A binder for this site on the MobA-like NTP transferase domain-containing protein from Gammaproteobacteria has to cover aromatic and aliphatic side chains on the target's helices while accommodating the charged and polar groups around them. Burying the former is usually rewarding, whereas taking water away from the latter is costly unless they get a new partner.

The target sequence is: MIDLAGIVILAGGESSRMGSPKALLKVPSISNMGLTIHHDKLVSLLEFHVQETFWAKSPVLIADNGKNFLNNECYLTNSFIKAIPDYIPNAGALSAITSAMQYLIQHEQNISLNSYVLVLSCDSLVHALSLSQIFIHQSKKQQAYYLKDDKQKAYPLLGAYRLDLLPLLEAYLESGERKVMKFLMSIDSKALPMPKEWHNLANFNNKNEFELALQYL

The starting design is an 89-residue minibinder: MTPAERRKKRLKELNAEKDKLGSEVHDALSEEFEHQADHPGDTTSPKYLALQAKLEAKHIALHINLADVFDVVDADKAAREREARRNGR

Structure prediction before any mutation:
Amino acid sequence: MIDLAGIVILAGGESSRMGSPKALLKVPSISNMGLTIHHDKLVSLLEFHVQETFWAKSPVLIADNGKNFLNNECYLTNSFIKAIPDYIPNAGALSAITSAMQYLIQHEQNISLNSYVLVLSCDSLVHALSLSQIFIHQSKKQQAYYLKDDKQKAYPLLGAYRLDLLPLLEAYLESGERKVMKFLMSIDSKALPMPKEWHNLANFNNKNEFELALQYL
Amino acid sequence: MTPAERRKKRLKELNAEKDKLGSEVHDALSEEFEHQADHPGDTTSPKYLALQAKLEAKHIALHINLADVFDVVDADKAAREREARRNGR
């Protein structure tokens, strides 16, 4: 069964269709099965995901491209929550994942390279806890896991990446390559079925689709 | 107690509860992991459904507590900003 050494939240992307970074989209602070606990309080989409990680007993790494979207003292004083730079600036999601692996290997004593970093993007409303439940029983023999829906769309940034990929990631990025699926197809990776109920949570590209996705929280 | 001392005491209590609830969510997830290791692919048994319900209940309790933590932190920040403006330094 896989071990999670940490979580990386990808928050550095821009959304030209939305007019602002998706990390700054406003969502209800907390919701449970159609109930909003603090329905008058909105948080950023990034804060939504970070709040979802407070159960984790491992580092939660925020790849925010230096934009410092988290400024609440609850995050700044939490020893598990850290903002990290990209490995190569403006080099896409694999650069952020590479930096996360470097951080974990450098700062965590006795880290196993056979452990995984959980990867999620602010492009979705899929929770870190729910995503962890998908991967907790998977074999350590696969170098990476990611989700694929029933229409065969891949979600490589809803996944788990083994730490021993670090040298391959560094070489791939230093060669000028950036495409995530091309990398995953070059290693021992496995697609797992995404739950059908996550479709609207994982697929929004405009205001109307985002508002629809919020109904599924 | 002053309002600031009251907020500090409440934040200490809420953070202790947050840490407790966070550990309970983590432990419930670990229990589900152990069940899945012994019963691969089980998503329908009464045992699995009970584990899922437990995890959901602990997760909800954590998020209720977190909302209160953030309310106190935001109130404390606002109070400090008001004091800084009065002192003019």

All structures and outcomes here are computed rather than measured, with each effect judged by comparing predicted interfaces.

The binder meets the target with two helices. Helix 1 lies across target W55, K57, L129, Q133 and I136, while helix 2 covers target E52 and F54 and reaches toward K41 and the stretch from N72 to Y75. Each mutant is built on, and compared with, the current lead, meaning the best design so far.

V73I lengthens a helix 2 valine that only grazes target N72. Predicted binding is essentially unchanged, so the starting design remains the current lead. The isoleucine rests against target C74, but that added contact seems too peripheral to matter.

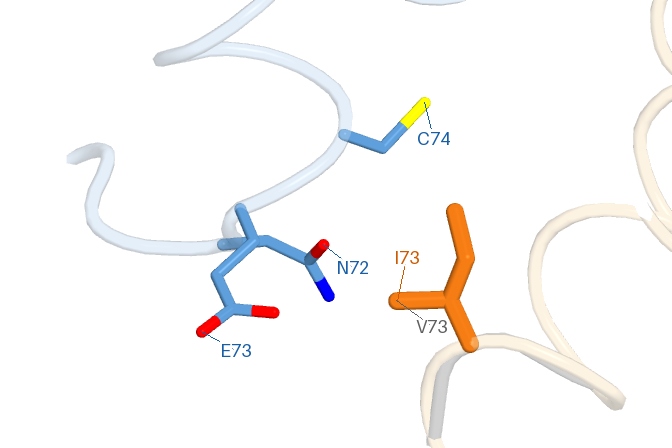
V73I beside target N72, E73 and C74, with the old side chain in gray, the new one in orange and target residues in blue. In every panel, a dashed line is a polar contact in that particular model; the text follows the consensus of the predictions, so the two can differ.

V25W puts tryptophan on helix 1, where valine sits against target W55 and L129. The mutant is a far poorer predicted binder and is dropped. No reliable placement emerges for it, so its contacts cannot be read. Most likely an indole ring is too big for the space valine occupies.

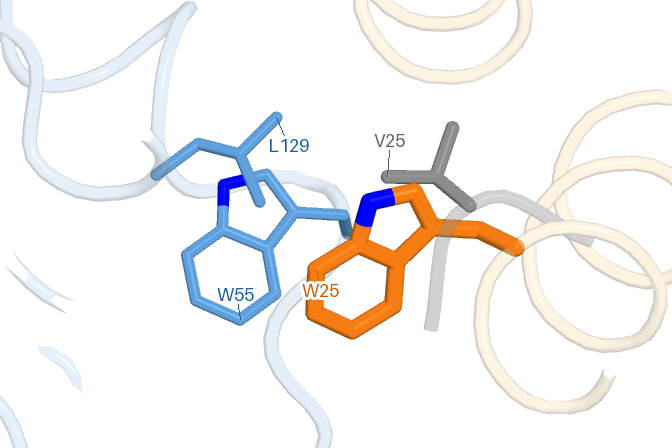
V25W laid onto the earlier design's pose, with target W55 and L129.

S30Y replaces a helix 1 serine that makes no consistent contact with the target. The modelled interface improves, and this mutant becomes the current lead. The tyrosine reaches target I136, while binder F33 gains contact with target H137 and binder L55 loses target L129. The ring probably helps by covering hydrophobic surface that serine is too short to reach.

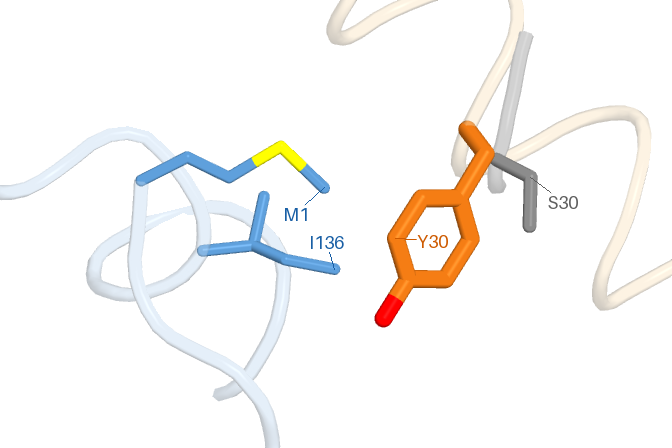
S30Y with target M1 and I136.

V69L enlarges a helix 2 side chain that brushes target C74. The mutation is computed to be neutral and is not kept. Leucine makes fuller contact with C74, yet as with V73I, touching this cysteine appears to earn little.

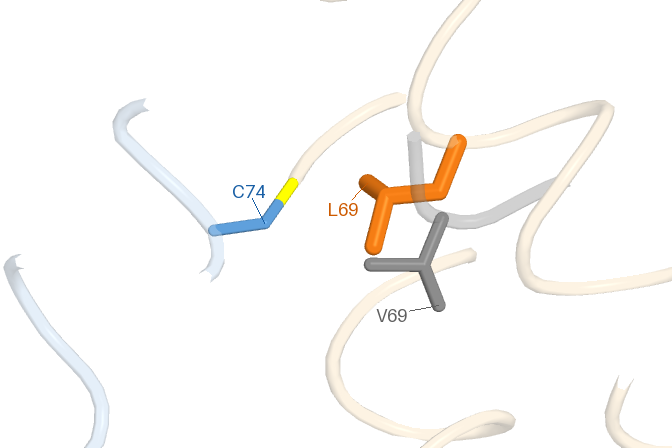
V69L next to target C74.

S23E introduces a negative charge on helix 1, where the serine of the current lead has only marginal contact with target K57. Predicted affinity stays about level, and serine is retained. The glutamate does form a salt bridge with K57. At an exposed site, the cost of desolvating and ordering two flexible side chains may cancel their attraction.

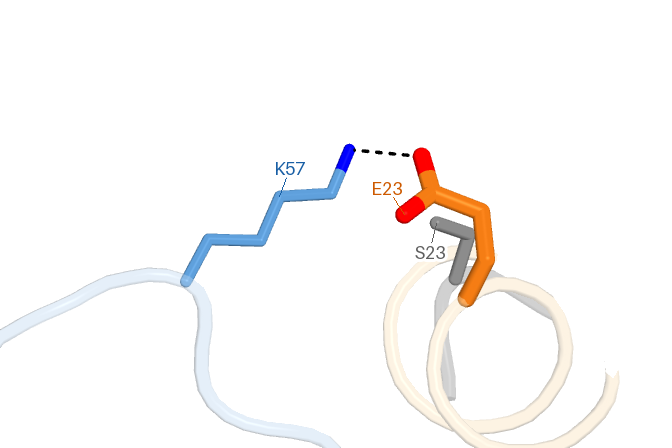
S23E and target K57.

I64K exchanges a helix 2 isoleucine, which has no regular partner on the target, for lysine. The modelled complex is about as stable as before, and the current lead stands. The lysine just reaches target S31, and binder H59 settles against target E52. Position 64 probably lies too far toward the edge for this change in chemistry to register.

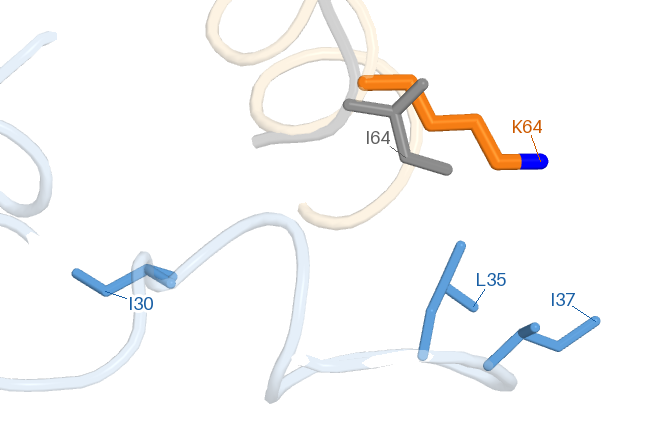
I64K with target I30, L35 and I37.

D68E adds a methylene to a helix 2 aspartate that does not steadily engage the target. The result is an equivalent predicted binder, which is not carried forward. Glutamate finds no lasting partner either, and with the charge preserved there is little reason to expect a difference.

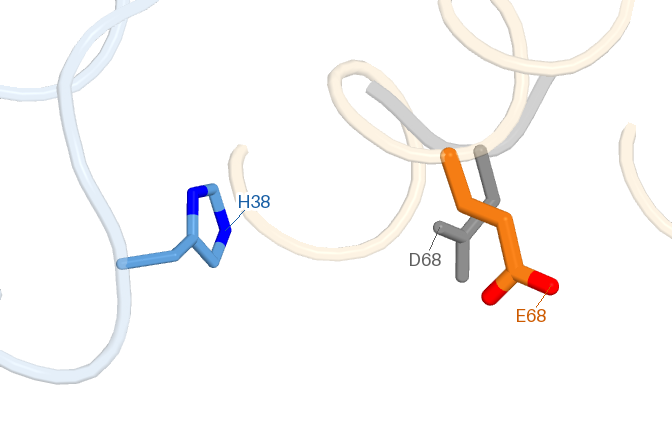
D68E near target H38.

F70I removes a helix 2 aromatic ring that lies against target Q51, C74 and Y75. This mutant is predicted to bind more tightly and takes over as the current lead, now S30Y+F70I. Isoleucine only skims those residues, along with target K41 and N72. Farther away, binder F33 gains contact with target S132, and binder E32 loses its hydrogen bond to target Q133. The contacts do not readily explain the gain, though a smaller side chain may let the helices seat more comfortably.

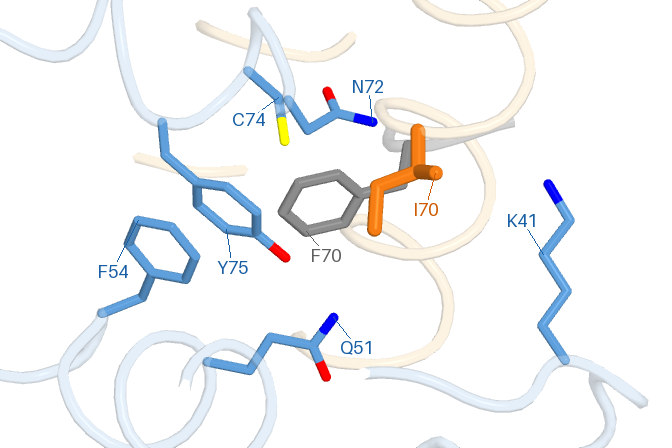
F70I among target K41, Q51, F54, N72, C74 and Y75.

S23D places a short acid where the binder's serine lightly touches target K57. The computed effect is negligible, so serine stays. Aspartate makes similarly faint contact with K57. Binder E32 regains its hydrogen bond to target Q133 while binder F33 loses target S132 and Q133, shifts that may offset each other.

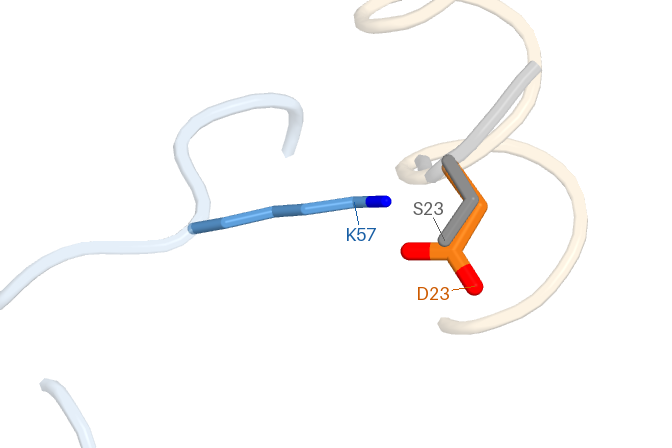
S23D alongside target K57.

V73Y brings an aromatic ring to the helix 2 position where valine now grazes target N72, E73 and C74. The modelled interface neither improves nor deteriorates, and the mutation is left out. Tyrosine lies against E73 and C74, again suggesting that more contact at this rim need not mean a better design.

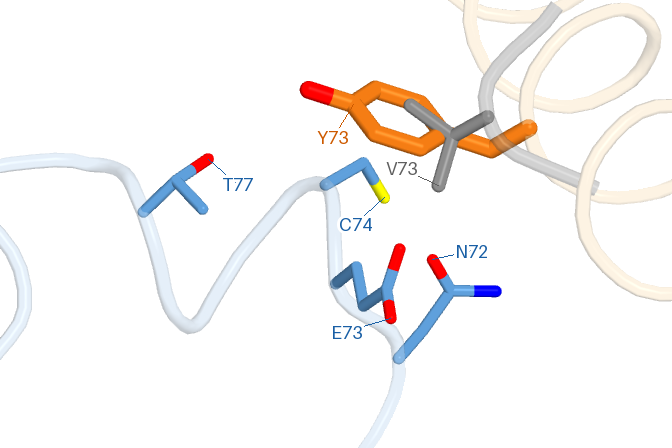
V73Y with target N72, E73, C74 and T77.

F33Y adds a hydroxyl to the helix 1 phenylalanine that contacts target S132, Q133 and I136. The change is computed to be unfavorable and is rejected. The ring now meets target M1 and H137 instead, which suggests that the original location cannot accommodate a longer, more polar side chain.

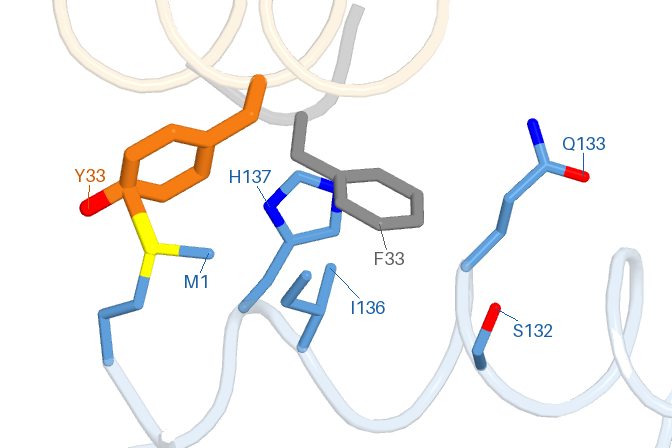
F33Y amid target M1, S132, Q133, I136 and H137.

H26Y alters a helix 1 histidine that rests on target W55 and K57. The mutant is predicted to bind more weakly, so histidine remains. Tyrosine keeps the same neighbors, but binder D27 loses its salt bridge to K57, and binder F33 leaves target S132 and Q133, although the hydrogen bond from binder E32 returns. The larger ring may nudge helix 1 out of position.

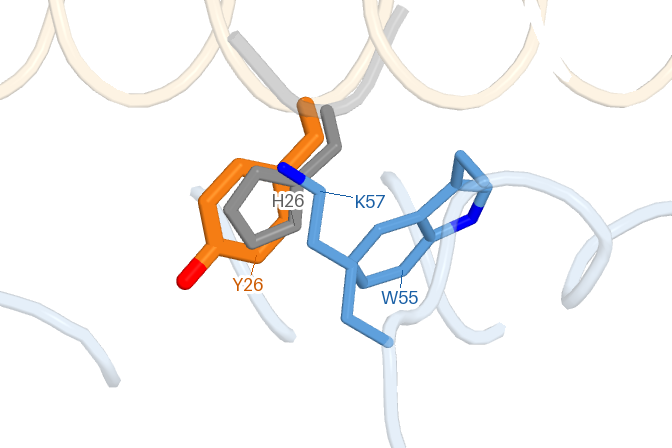
H26Y against target W55 and K57.

V73S puts a small polar residue in place of the binder valine at the fringe of target N72, E73 and C74. Predicted binding hardly moves, and the current lead is unchanged. Serine stays in light contact with N72 and C74, and binder I64 picks up target H38. With isoleucine, tyrosine and serine all neutral, position 73 looks permissive.

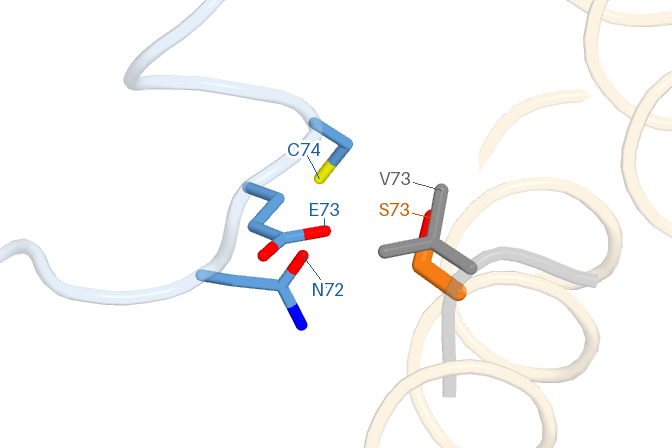
V73S beside target N72, E73 and C74.

F33G deletes the helix 1 side chain that lies against target S132, Q133 and I136. The mutation is predicted to stabilize the complex, making S30Y+F33G+F70I the current lead. Glycine has only slight contact with target M1, I136 and H137, but the rest of helix 1 engages more closely: V25 gains target L129, L29 gains target S132, and E32 hydrogen bonds to target Q133 again. On helix 2, H63 loses target Q51. Glycine normally costs helix stability, so a plausible reading is that the ring props helix 1 away from the target and that removing it is worth the price.

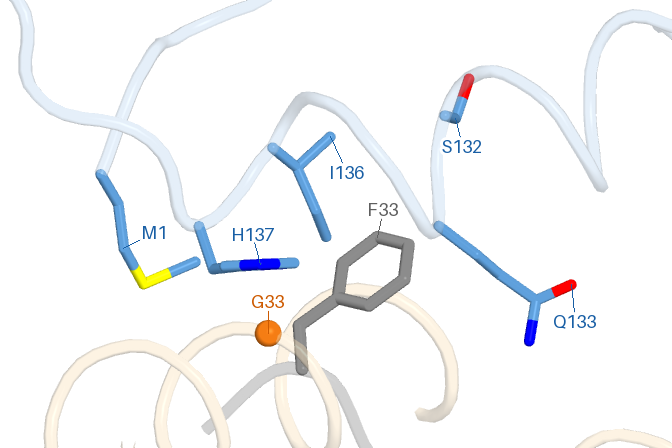
F33G with target M1, S132, Q133, I136 and H137.

G33W installs the largest side chain where the binder's glycine skims target M1, I136 and H137. The modelled interface deteriorates sharply, and glycine is kept. The binder adopts a different pose, with the tryptophan against target M18, L25, N205, N206, K207 and F210 and hydrogen bonded to the N205 backbone. These new contacts are probably a symptom of the indole not fitting the original site, consistent with position 33 faring worse as its residue grows.

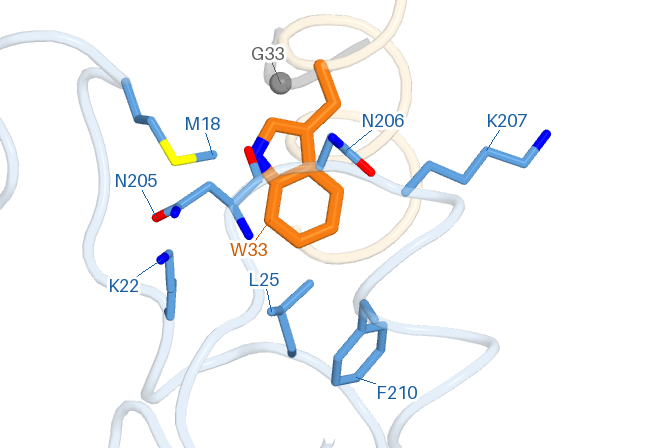
G33W with the old binder laid onto the new pose, showing target M18, K22, L25, N205, N206, K207 and F210.

L29S swaps in serine for the helix 1 leucine nestled among target W55, L129, S132, Q133 and I136. This is predicted to destabilize the complex severely, and leucine stays. Serine hydrogen bonds to Q133 but gives up the nonpolar packing. The losses spread, as binder A37, L55 and L62 part from target M1, Q133 and W55, respectively. Leucine thus appears to be an anchor that a hydrogen bond cannot replace.

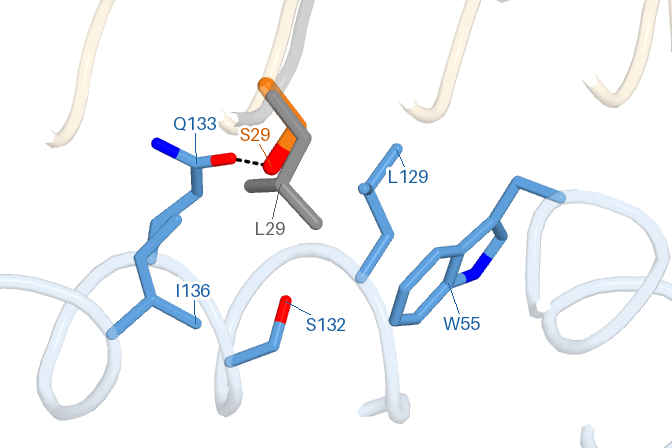
L29S surrounded by target W55, L129, S132, Q133 and I136.

V25M substitutes a longer, flexible hydrophobe for the binder valine that contacts target W55 and L129. The mutant is a poorer predicted binder and is set aside. Methionine touches the same residues, while distant binder D74 loses its hydrogen bond to target N72. Together with V25W, this suggests a tight space in which extra volume displaces the binder.

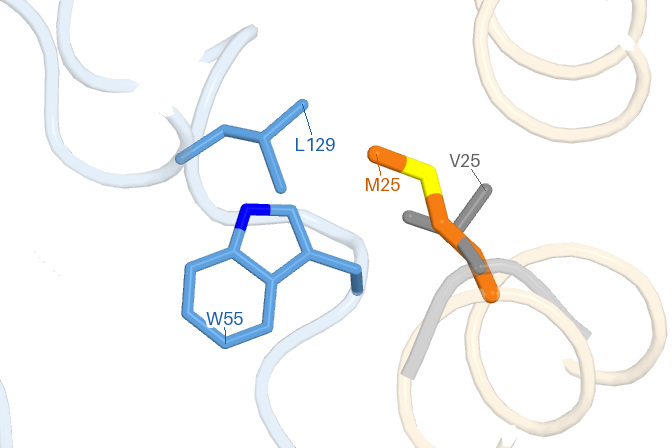
V25M with target W55 and L129.

The best design overall is S30Y+F33G+F70I, a far better predicted binder than the start, with a confidently modelled interface. Its sequence is: MTPAERRKKRLKELNAEKDKLGSEVHDALYEEGEHQADHPGDTTSPKYLALQAKLEAKHIALHINLADVIDVVDADKAAREREARRNGR

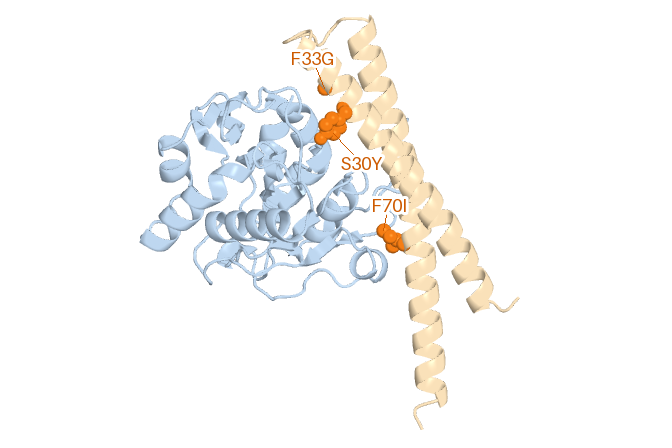
The whole final complex, with the target in pale blue, the binder in pale orange and the side chains that differ from the start as orange spheres.

For this target, the predictions favor a closely seated helix 1 with a compact hydrophobic center. Binder L29 fills the patch formed by target W55, L129 and I136, V25 supplies a small branched side chain beside it, and histidine suits position 26 better than tyrosine. Size has to be placed carefully: tyrosine at binder position 30 usefully covers target I136, whereas glycine beats every aromatic tried at 33, and isoleucine beats phenylalanine at 70 on helix 2.

In the final model, binder L62 and L66 also cover the target's F54 and W55 region. Hydrogen bonds join binder H59 and H63 to target E52, binder E32 to target Q133 and binder D74 to target N72, while binder D27, D71 and R80 form salt bridges with target K57, K41 and E73, respectively. None of these positions is mutated here, so their individual worth is untested.

The substitutions tried at binder positions 23, 64, 68, 69 and 73 make little computed difference, even when they add a contact or a salt bridge. What the predictions argue against is extra bulk at 25 or 26, an aromatic ring at 33, and a small polar residue in place of the leucine at 29.